# An antibody Fv against a bacterial DUF4258 protein

The surface covered here takes in one side of a helix, several strands and the loops beside them, and mixes nonpolar and charged side chains. It belongs to a bacterial DUF4258 domain-containing protein, possibly shown as a single domain. Nothing was measured experimentally: all structures and outcomes are computational predictions.

Target sequence: MSRSDRMITTTEIETVVMTGELIESYPEDVRGQSCLMLGFGENSRPIHVVCAPKDEYLAIITAYLPDPSKWSSNFRRRR

Starting Fv: VH: EVQLQQSGAELVKPGASVKLSCTASGFGIVFYAIHWVKQRPEQGLEWIGRILSGFNQIRYDPKFQGKATITADTSSNSAYLQVSSLTSEDTAVYYCARFISEVDLNSYWGQGTSVTVSS VL: DIQMTQTTSSLSASLGDRVTISCRASQDIDNDVNWYQQKPDGTVKLLIYYASNLASGVPSRFSGSGSGTDYSLTISNLEQEDVATYFCQQEYSDPLTFGGGTKLEIK

Folding the sequences together gives this model.
């Protein structure tokens, strides 16, 4: 989250988690499954959130603005 | 300040359903599981289940499968418990709670909702 | 399912006493046990987490101990405000389960 863009807000992360699209699954993690979600935040900027559901809470592992050189134009596929 | 505010007492007839609400303040229910716990008069606590709404994960004690339905509405920051096909055995106080975890070493309980099933 | 057993359903003691409430799990639960206090008005409060850790704001006269299948809550220097029902609860595996409760009364 250190690019020239604004810091991703808590509200934006909530929106991605609640209404976003699951685009990748990572089932082989030490503590269980995590996933990558895609949503859109302020000014329709694309946001990726990596999260893992735990018994008591949803762990937010990382959130970032996807690099268009590494992701397709709709941000769903790796280039 | 974390709080869970529950809906008011219910007097209902056998065979009906009731839907209880639990509204969170001080945190978003999208990030934390909300548990429901039943306590019959003069009896212990029974775990009904939990919902982690941010990933739509819902777990029930098998005893309550088909009897209880847990849902959430993140726009109102509220969780719900619906109890169907009510009988006298459903007369109880129902609690919602956020349980302790490694990210918050506290437990937070609502004040409880009394449900009375009477013919 | 993991059964949590509190064999003492009711306990009567005097102000200033030290009381111990026992809880036994039907299998090893690796200290994944909490203790709750339920006041007569229905208010539920966490006292002890992970077998022996005192929750924030709880008086130090409360303590927890045990391991494996056997766990205990101890209340030292009993006060009138300690009149309540005490529950153990395992969080080792679903379904989460509570002990049957131990009602503490003051003589």
């Amino acid at each position: 989250m250190s690019r020239s863009d604004r810091m991703i807000t808590t509200t934006e992360i909530e929106t991605v988690v609640m209404t976003g699209e699951l685009i990748e699954s990572y089932p082989e993690d030490v503590r269980g499954q995590s996933c990558l979600m895609l949503g859109f935040g302020e000014n329709s900027r694309p946001i990726h959130v990596v999260c893992a559901p735990k018994d008591e809470y949803l762990a937010i592992i990382t959130a970032y603005l996807p690099d268009p050189s590494k992701w397709s134009s709709n941000f769903r596929r790796r280039r | 300040e974390v709080q869970l505010q529950q809906s008011g007492a219910e007097l209902v007839k056998p065979g009906a359903s009731v839907k209880l609400s639990c509204t969170a303040s001080g945190f978003g229910i999208v990030f934390y599981a909300i548990h429901w716990v039943k306590q019959r008069p003069e009896q212990g606590l029974e775990w009904i289940g939990r919902i982690l709404s941010g990933f739509n994960q819902i777990r029930y004690d098998p005893k309550f499968q088909g009897k209880a339905t847990i849902t959430a509405d993140t726009s109102s920051n509220s969780a719900y418990l619906q109890v169907s096909s009510l009988t006298s055995e459903d007369t109880a106080v129902y609690y919602c709670a956020r349980f302790i975890s490694e990210v918050d070493l506290n437990s937070y309980w609502g004040q409880g909702t009394s449900v009375t099933v009477s013919s | 399912d993991i059964q949590m057993t509190q064999t003492t359903s009711s306990l009567s003691a005097s102000l200033g006493d030290r009381v111990t409430i026992s809880c036994r799990a039907s299998q090893d639960i690796d200290n994944d046990v909490n203790w709750y206090q339920q006041k007569p008005d229905g208010t539920v409060k966490l006292l002890i987490y992970y077998a022996s850790n005192l929750a924030s704001g709880v008086p130090s006269r409360f303590s927890g101990s045990g391991s494996g299948t056997d766990y205990s809550l101890t209340i030292s220097n009993l006060e009138q405000e300690d009149v309540a029902t005490y529950f153990c609860q395992q969080e080792y595996s679903d379904p989460l389960t509570f002990g049957g409760g131990t009602k503490l009364e003051i003589k």

HC and LC mark the binder's heavy and light chains, each numbered sequentially; residues given as contacts without these marks are the target's. Each variant is built on and compared with the working design, the best so far. At first this is the starting Fv, which the model cannot place reliably on the target.

## The heavy-chain loops

What happens with HC E102→L in CDR-H3? The modelled interface deteriorates. The substitution trades an acid for a nonpolar side chain, but placement is uncertain both before and after, so no contact explains the result.

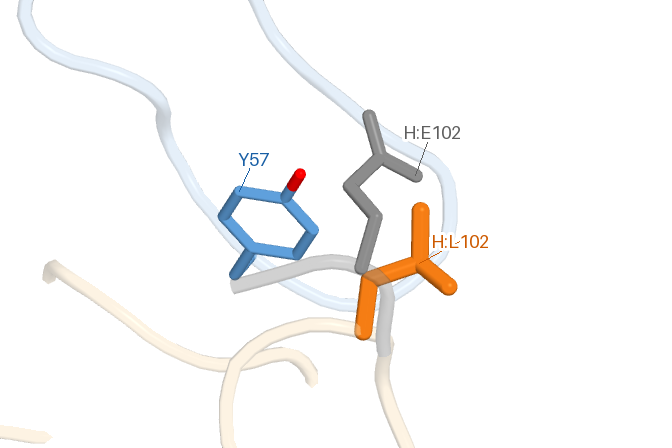
HC E102→L near target Y57, with the old side chain gray, the new one orange and target residues blue. Each close-up shows one of several predicted models, with close polar atoms joined by dashes; the text goes by what most predictions agree on, which may be fewer bonds.

How does HC V30→I/G54→N, in CDR-H1 and CDR-H2, fare? The predicted effect is about neutral. HC I30 lies against helix residues V17 and M18, and HC N54 against L58, but these contacts bring no clear gain, and the starting Fv remains the working design.

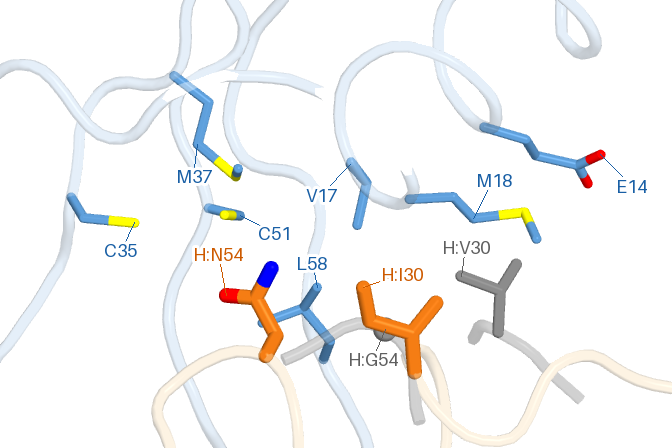
HC V30→I/G54→N with target V17, M18, C35, M37 and L58.

What about HC A33→K in CDR-H1? Here the predicted effect is negative. A long, charged side chain replaces a methyl group; with the binding mode still unresolved, the cause is unknown.

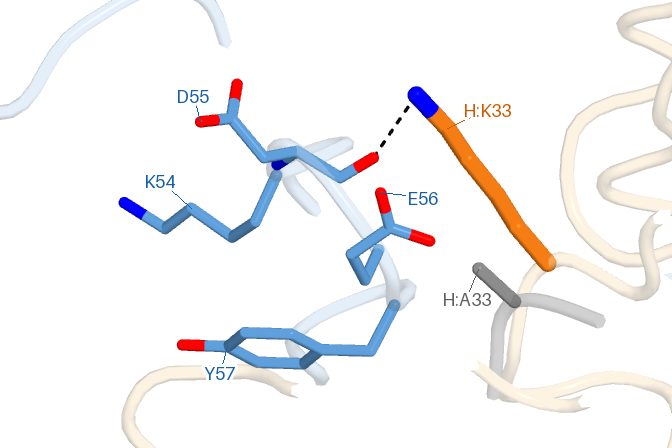
HC A33→K with target K54, D55, E56 and Y57.

Does HC L52→I in CDR-H2 matter? It does: the modelled interface deteriorates. Isoleucine is the same size but branches nearer the backbone. Neither version docks convincingly, so contacts offer no explanation.

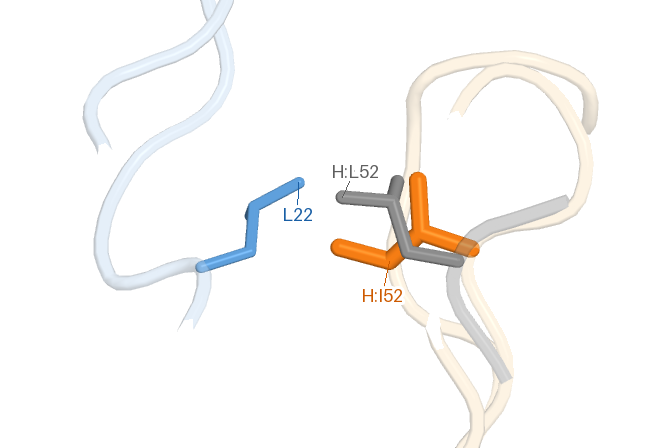
HC L52→I near target L22, with the old binder superimposed on the new pose.

What does HC G54→V do in CDR-H2? The modelled interface is essentially unchanged. A small nonpolar side chain leaves the placement unsettled, and glycine stays.

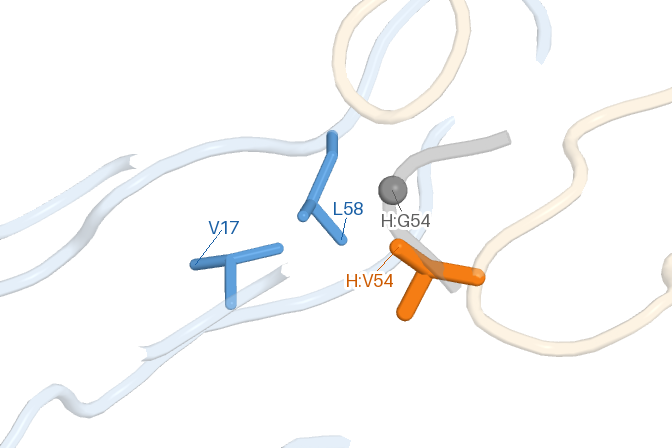
HC G54→V with target V17 and L58.

And HC G54→F? The modelled interface improves. The Fv now has a defined position, with the ring nestled among V17, C35, M37 and L58. Phenylalanine probably spans this hydrophobic patch between helix and strands in a way that glycine, valine and asparagine cannot. This variant becomes the working design.

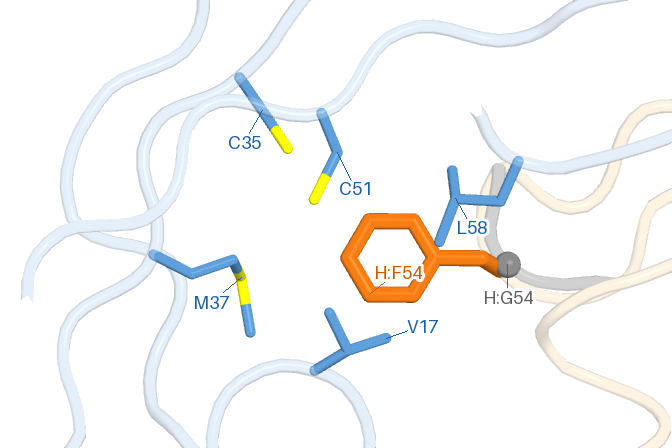
HC G54→F with target V17, C35, M37, C51 and L58, the old binder superimposed on the new pose.

What follows from HC F55→V, next door in CDR-H2? The predicted effect is strongly negative. HC F55 covers Q33, S34, C35, C51, A52, P53 and L58; with valine, the model can no longer settle on a binding mode. The broad ring appears to anchor the Fv on the strands.

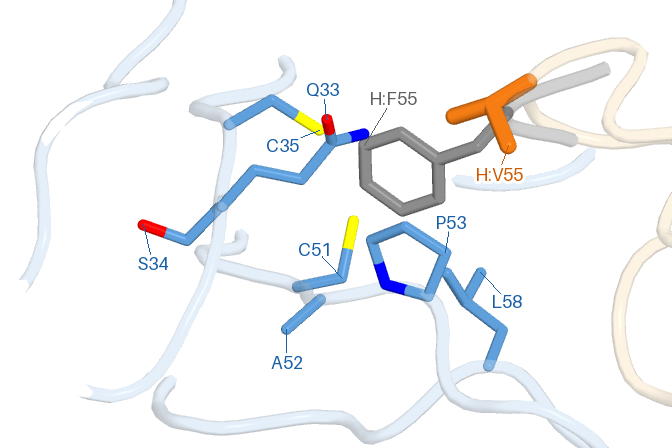
HC F55→V with target Q33, S34, C35, C51, A52, P53 and L58.

## The helix and the acidic loop

How does HC G28→F/A33→S in CDR-H1 compare? Its predicted effect is positive. HC G28 had no consistent partner, whereas phenylalanine reaches M18 on the helix. HC S33 keeps alanine's contact and backbone hydrogen bond with E56, and adds a hydrogen bond to the D55 backbone. Either could help, and this variant cannot separate them. Both are carried forward.

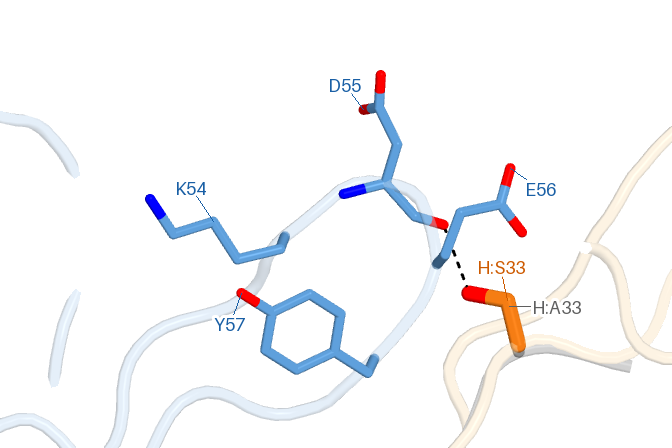
HC A33→S with target K54, D55, E56 and Y57.

What comes of HC V103→I/LC D30→N, in CDR-H3 and CDR-L1? The modelled interface improves, and both substitutions join the working design. HC I103 rests on Y57 as valine did, while LC position 30 has no lasting target contact in either form. Extra nonpolar surface or the loss of a negative charge might contribute, but the contacts do not explain the gain.

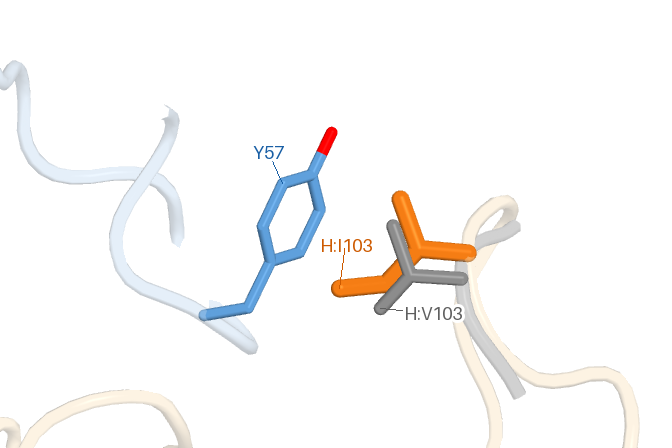
HC V103→I with target Y57.

## Around the strands

What is the result of HC F31→L/F55→W, in CDR-H1 and CDR-H2? The modelled interface deteriorates sharply. HC L31 retains E14, V17 and the backbone hydrogen bond to L58, but loses the ring's packing against M18 and L58. HC W55 meets the same residues as phenylalanine, although a hydrogen bond from HC Q57 to Q33 disappears. Thinner cover on the helix and an oversized ring on the strands are both plausible causes.

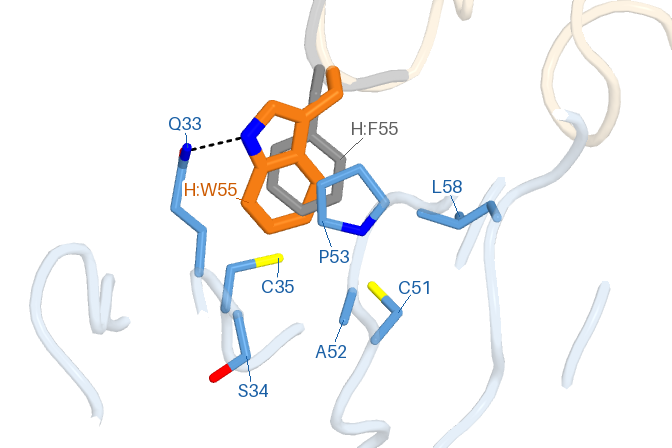
HC F55→W with target Q33, S34, C35, C51, A52, P53 and L58.

How about HC R50→N/F54→Y, both in CDR-H2? A large negative effect is predicted. HC R50 forms a salt bridge with D55 and a hydrogen bond to its backbone; the shorter, neutral asparagine hardly reaches it. HC Y54 gains a hydrogen bond to the V17 backbone but loses contact with C35. The missing salt bridge may be the cost, or a hydroxyl in a nonpolar patch, or both.

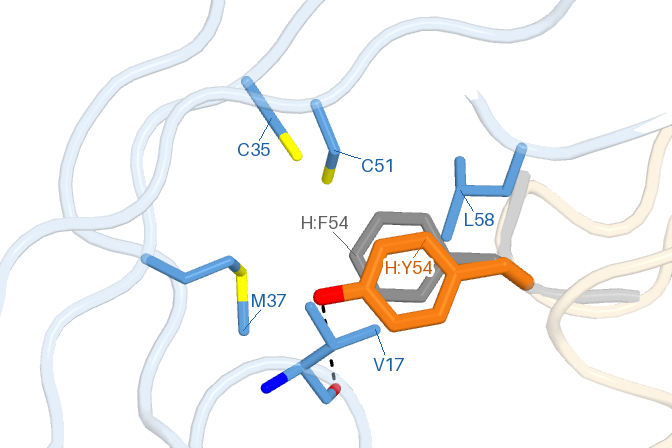
HC F54→Y with target V17, C35, M37, C51 and L58.

## The loop and its neighbouring surfaces

What does LC E91→K in CDR-L3 do? The predicted effect is positive. The glutamate sat close to E56, acid against acid, and lysine forms a salt bridge there instead. Turning repulsion into attraction is the likely reason, and the working design takes on LC K91.

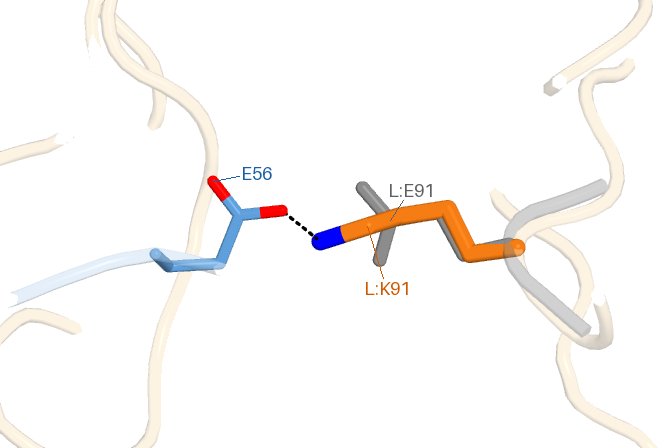
LC E91→K with target E56.

Where does HC F31→K/F55→V, in CDR-H1 and CDR-H2, lead? The modelled interface deteriorates greatly, and the Fv adopts a different pose. HC K31 holds none of phenylalanine's contacts with the helix or the L58 backbone, and HC V55 meets only M37 and L58. The valine was already very costly alone, so lysine's share is unclear.

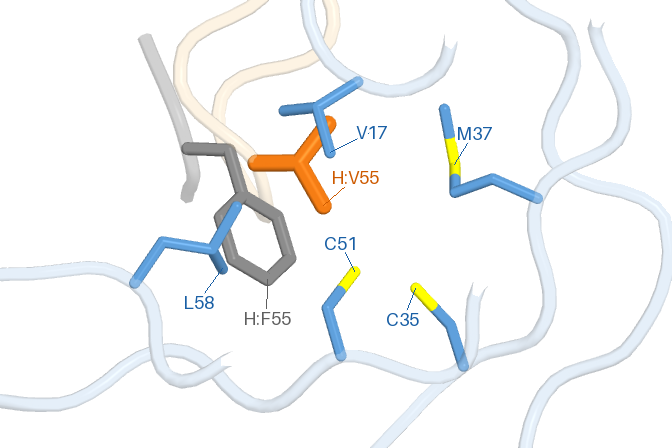
HC F55→V with target V17, C35, M37, C51 and L58, the old binder superimposed on the new pose.

What happens with HC R50→Y in CDR-H2? The predicted effect is negative. Tyrosine only grazes D55, giving up both the salt bridge and the hydrogen bond to its backbone. As a lone substitution, it suggests that bulk cannot stand in for arginine's charge and hydrogen bonding.

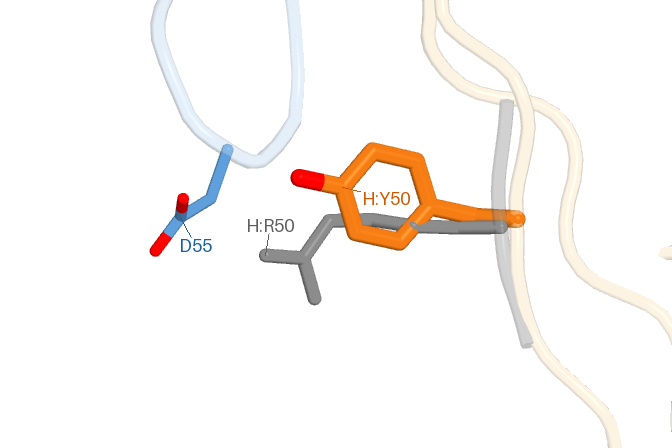
HC R50→Y with target D55.

How does HC F31→Y/F55→I, in CDR-H1 and CDR-H2, turn out? Its predicted effect is heavily negative. HC Y31 keeps E14, V17 and the L58 backbone bond, but exchanges M18 for I60. HC I55 retains only P53 from the ring's broad footprint, and HC L52 loses L58. This fits a need for a ring at HC position 55, though the tyrosine may contribute too.

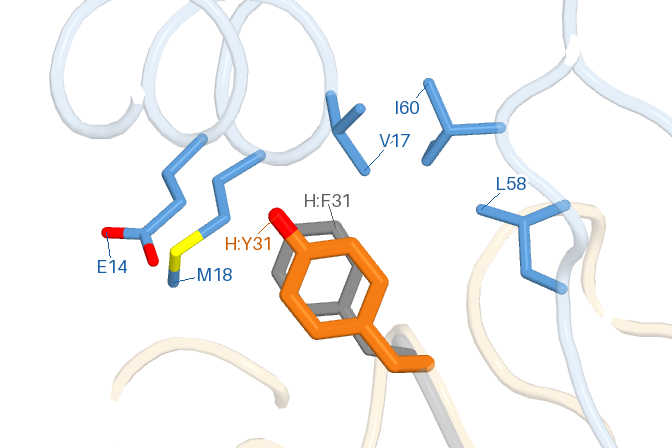
HC F31→Y with target E14, V17, M18, L58 and I60.

And HC F31→N/R50→M, in the same two loops? The modelled interface deteriorates severely. HC N31 keeps the backbone bond to L58 but leaves the helix, HC M50 scarcely meets D55, and HC L52 again parts from L58. Nonpolar packing and a charge pair vanish together, so the loss cannot be apportioned.

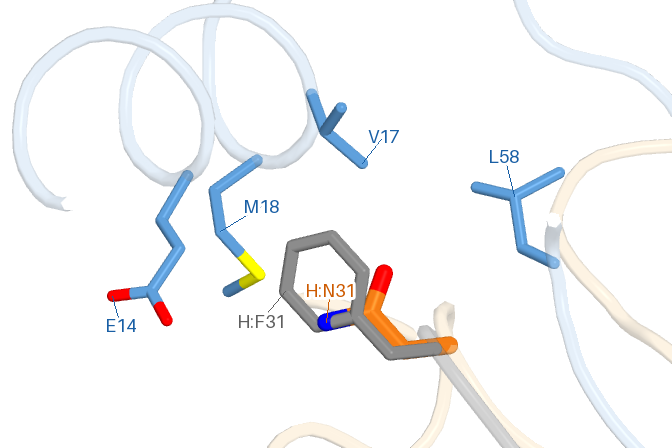
HC F31→N with target E14, V17, M18 and L58.

What about HC S33→A, restoring the original CDR-H1 residue? The predicted effect is roughly neutral, and serine stays. Alanine gives up the hydrogen bond to D55 while preserving both interactions with E56. That bond therefore seems dispensable, which hints that HC F28 supplied the earlier paired gain, although the background has since changed.

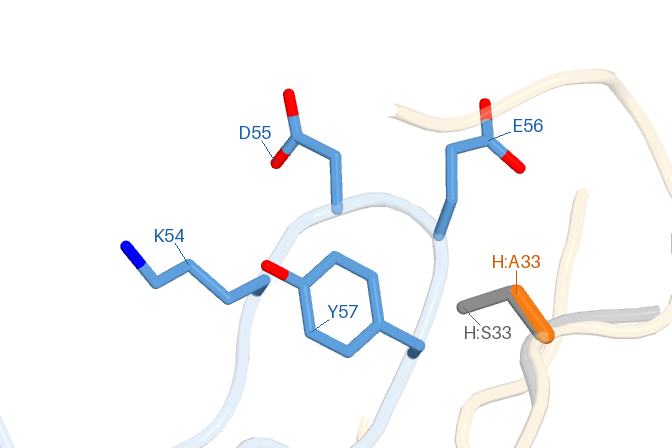
HC S33→A with target K54, D55, E56 and Y57.

## What the target wants

The best design carries HC G28→F/A33→S/G54→F/V103→I and LC D30→N/E91→K. Its modelled interface is greatly improved over the start, and the model places it with confidence.

Final Fv: VH: EVQLQQSGAELVKPGASVKLSCTASGFFIVFYSIHWVKQRPEQGLEWIGRILSFFNQIRYDPKFQGKATITADTSSNSAYLQVSSLTSEDTAVYYCARFISEIDLNSYWGQGTSVTVSS VL: DIQMTQTTSSLSASLGDRVTISCRASQDINNDVNWYQQKPDGTVKLLIYYASNLASGVPSRFSGSGSGTDYSLTISNLEQEDVATYFCQQKYSDPLTFGGGTKLEIK

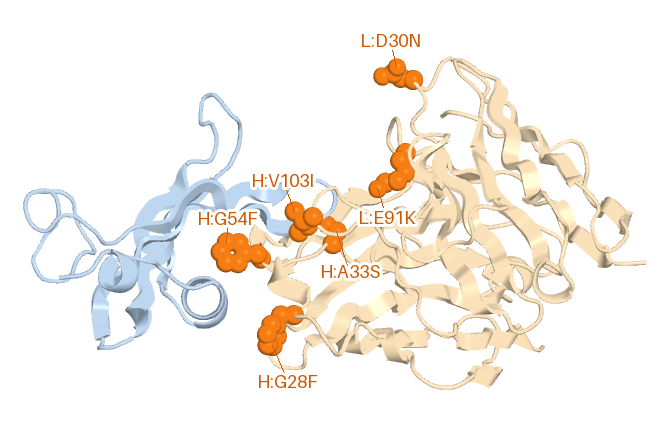
The whole final complex, with the target pale blue, the binder pale orange and side chains that differ from the start as orange spheres.

The predictions favor phenylalanines over the nonpolar surface: HC F54 among V17, C35, M37, C51 and L58, and HC F55 across the strands, with HC L52 alongside. HC F28 and F31 cover the helix around M18, though neither position was varied alone.

At the acidic loop, they favor positive charge: HC R50 for D55 and LC K91 for E56. HC position 33 suits a small residue, alanine or serine, whose backbone bonds to E56. Target Y57 is met by HC Y32 and CDR-H3, where HC E102 supplies a hydrogen bond and HC I103 nonpolar contact.

The predictions argue against shrinking HC F55, neutralizing HC R50, placing an acid beside E56, and introducing HC K33, I52 or L102. Even the aromatic swaps at HC positions 31, 54 and 55 warrant caution, since each appeared only in a pair with a strongly negative predicted effect.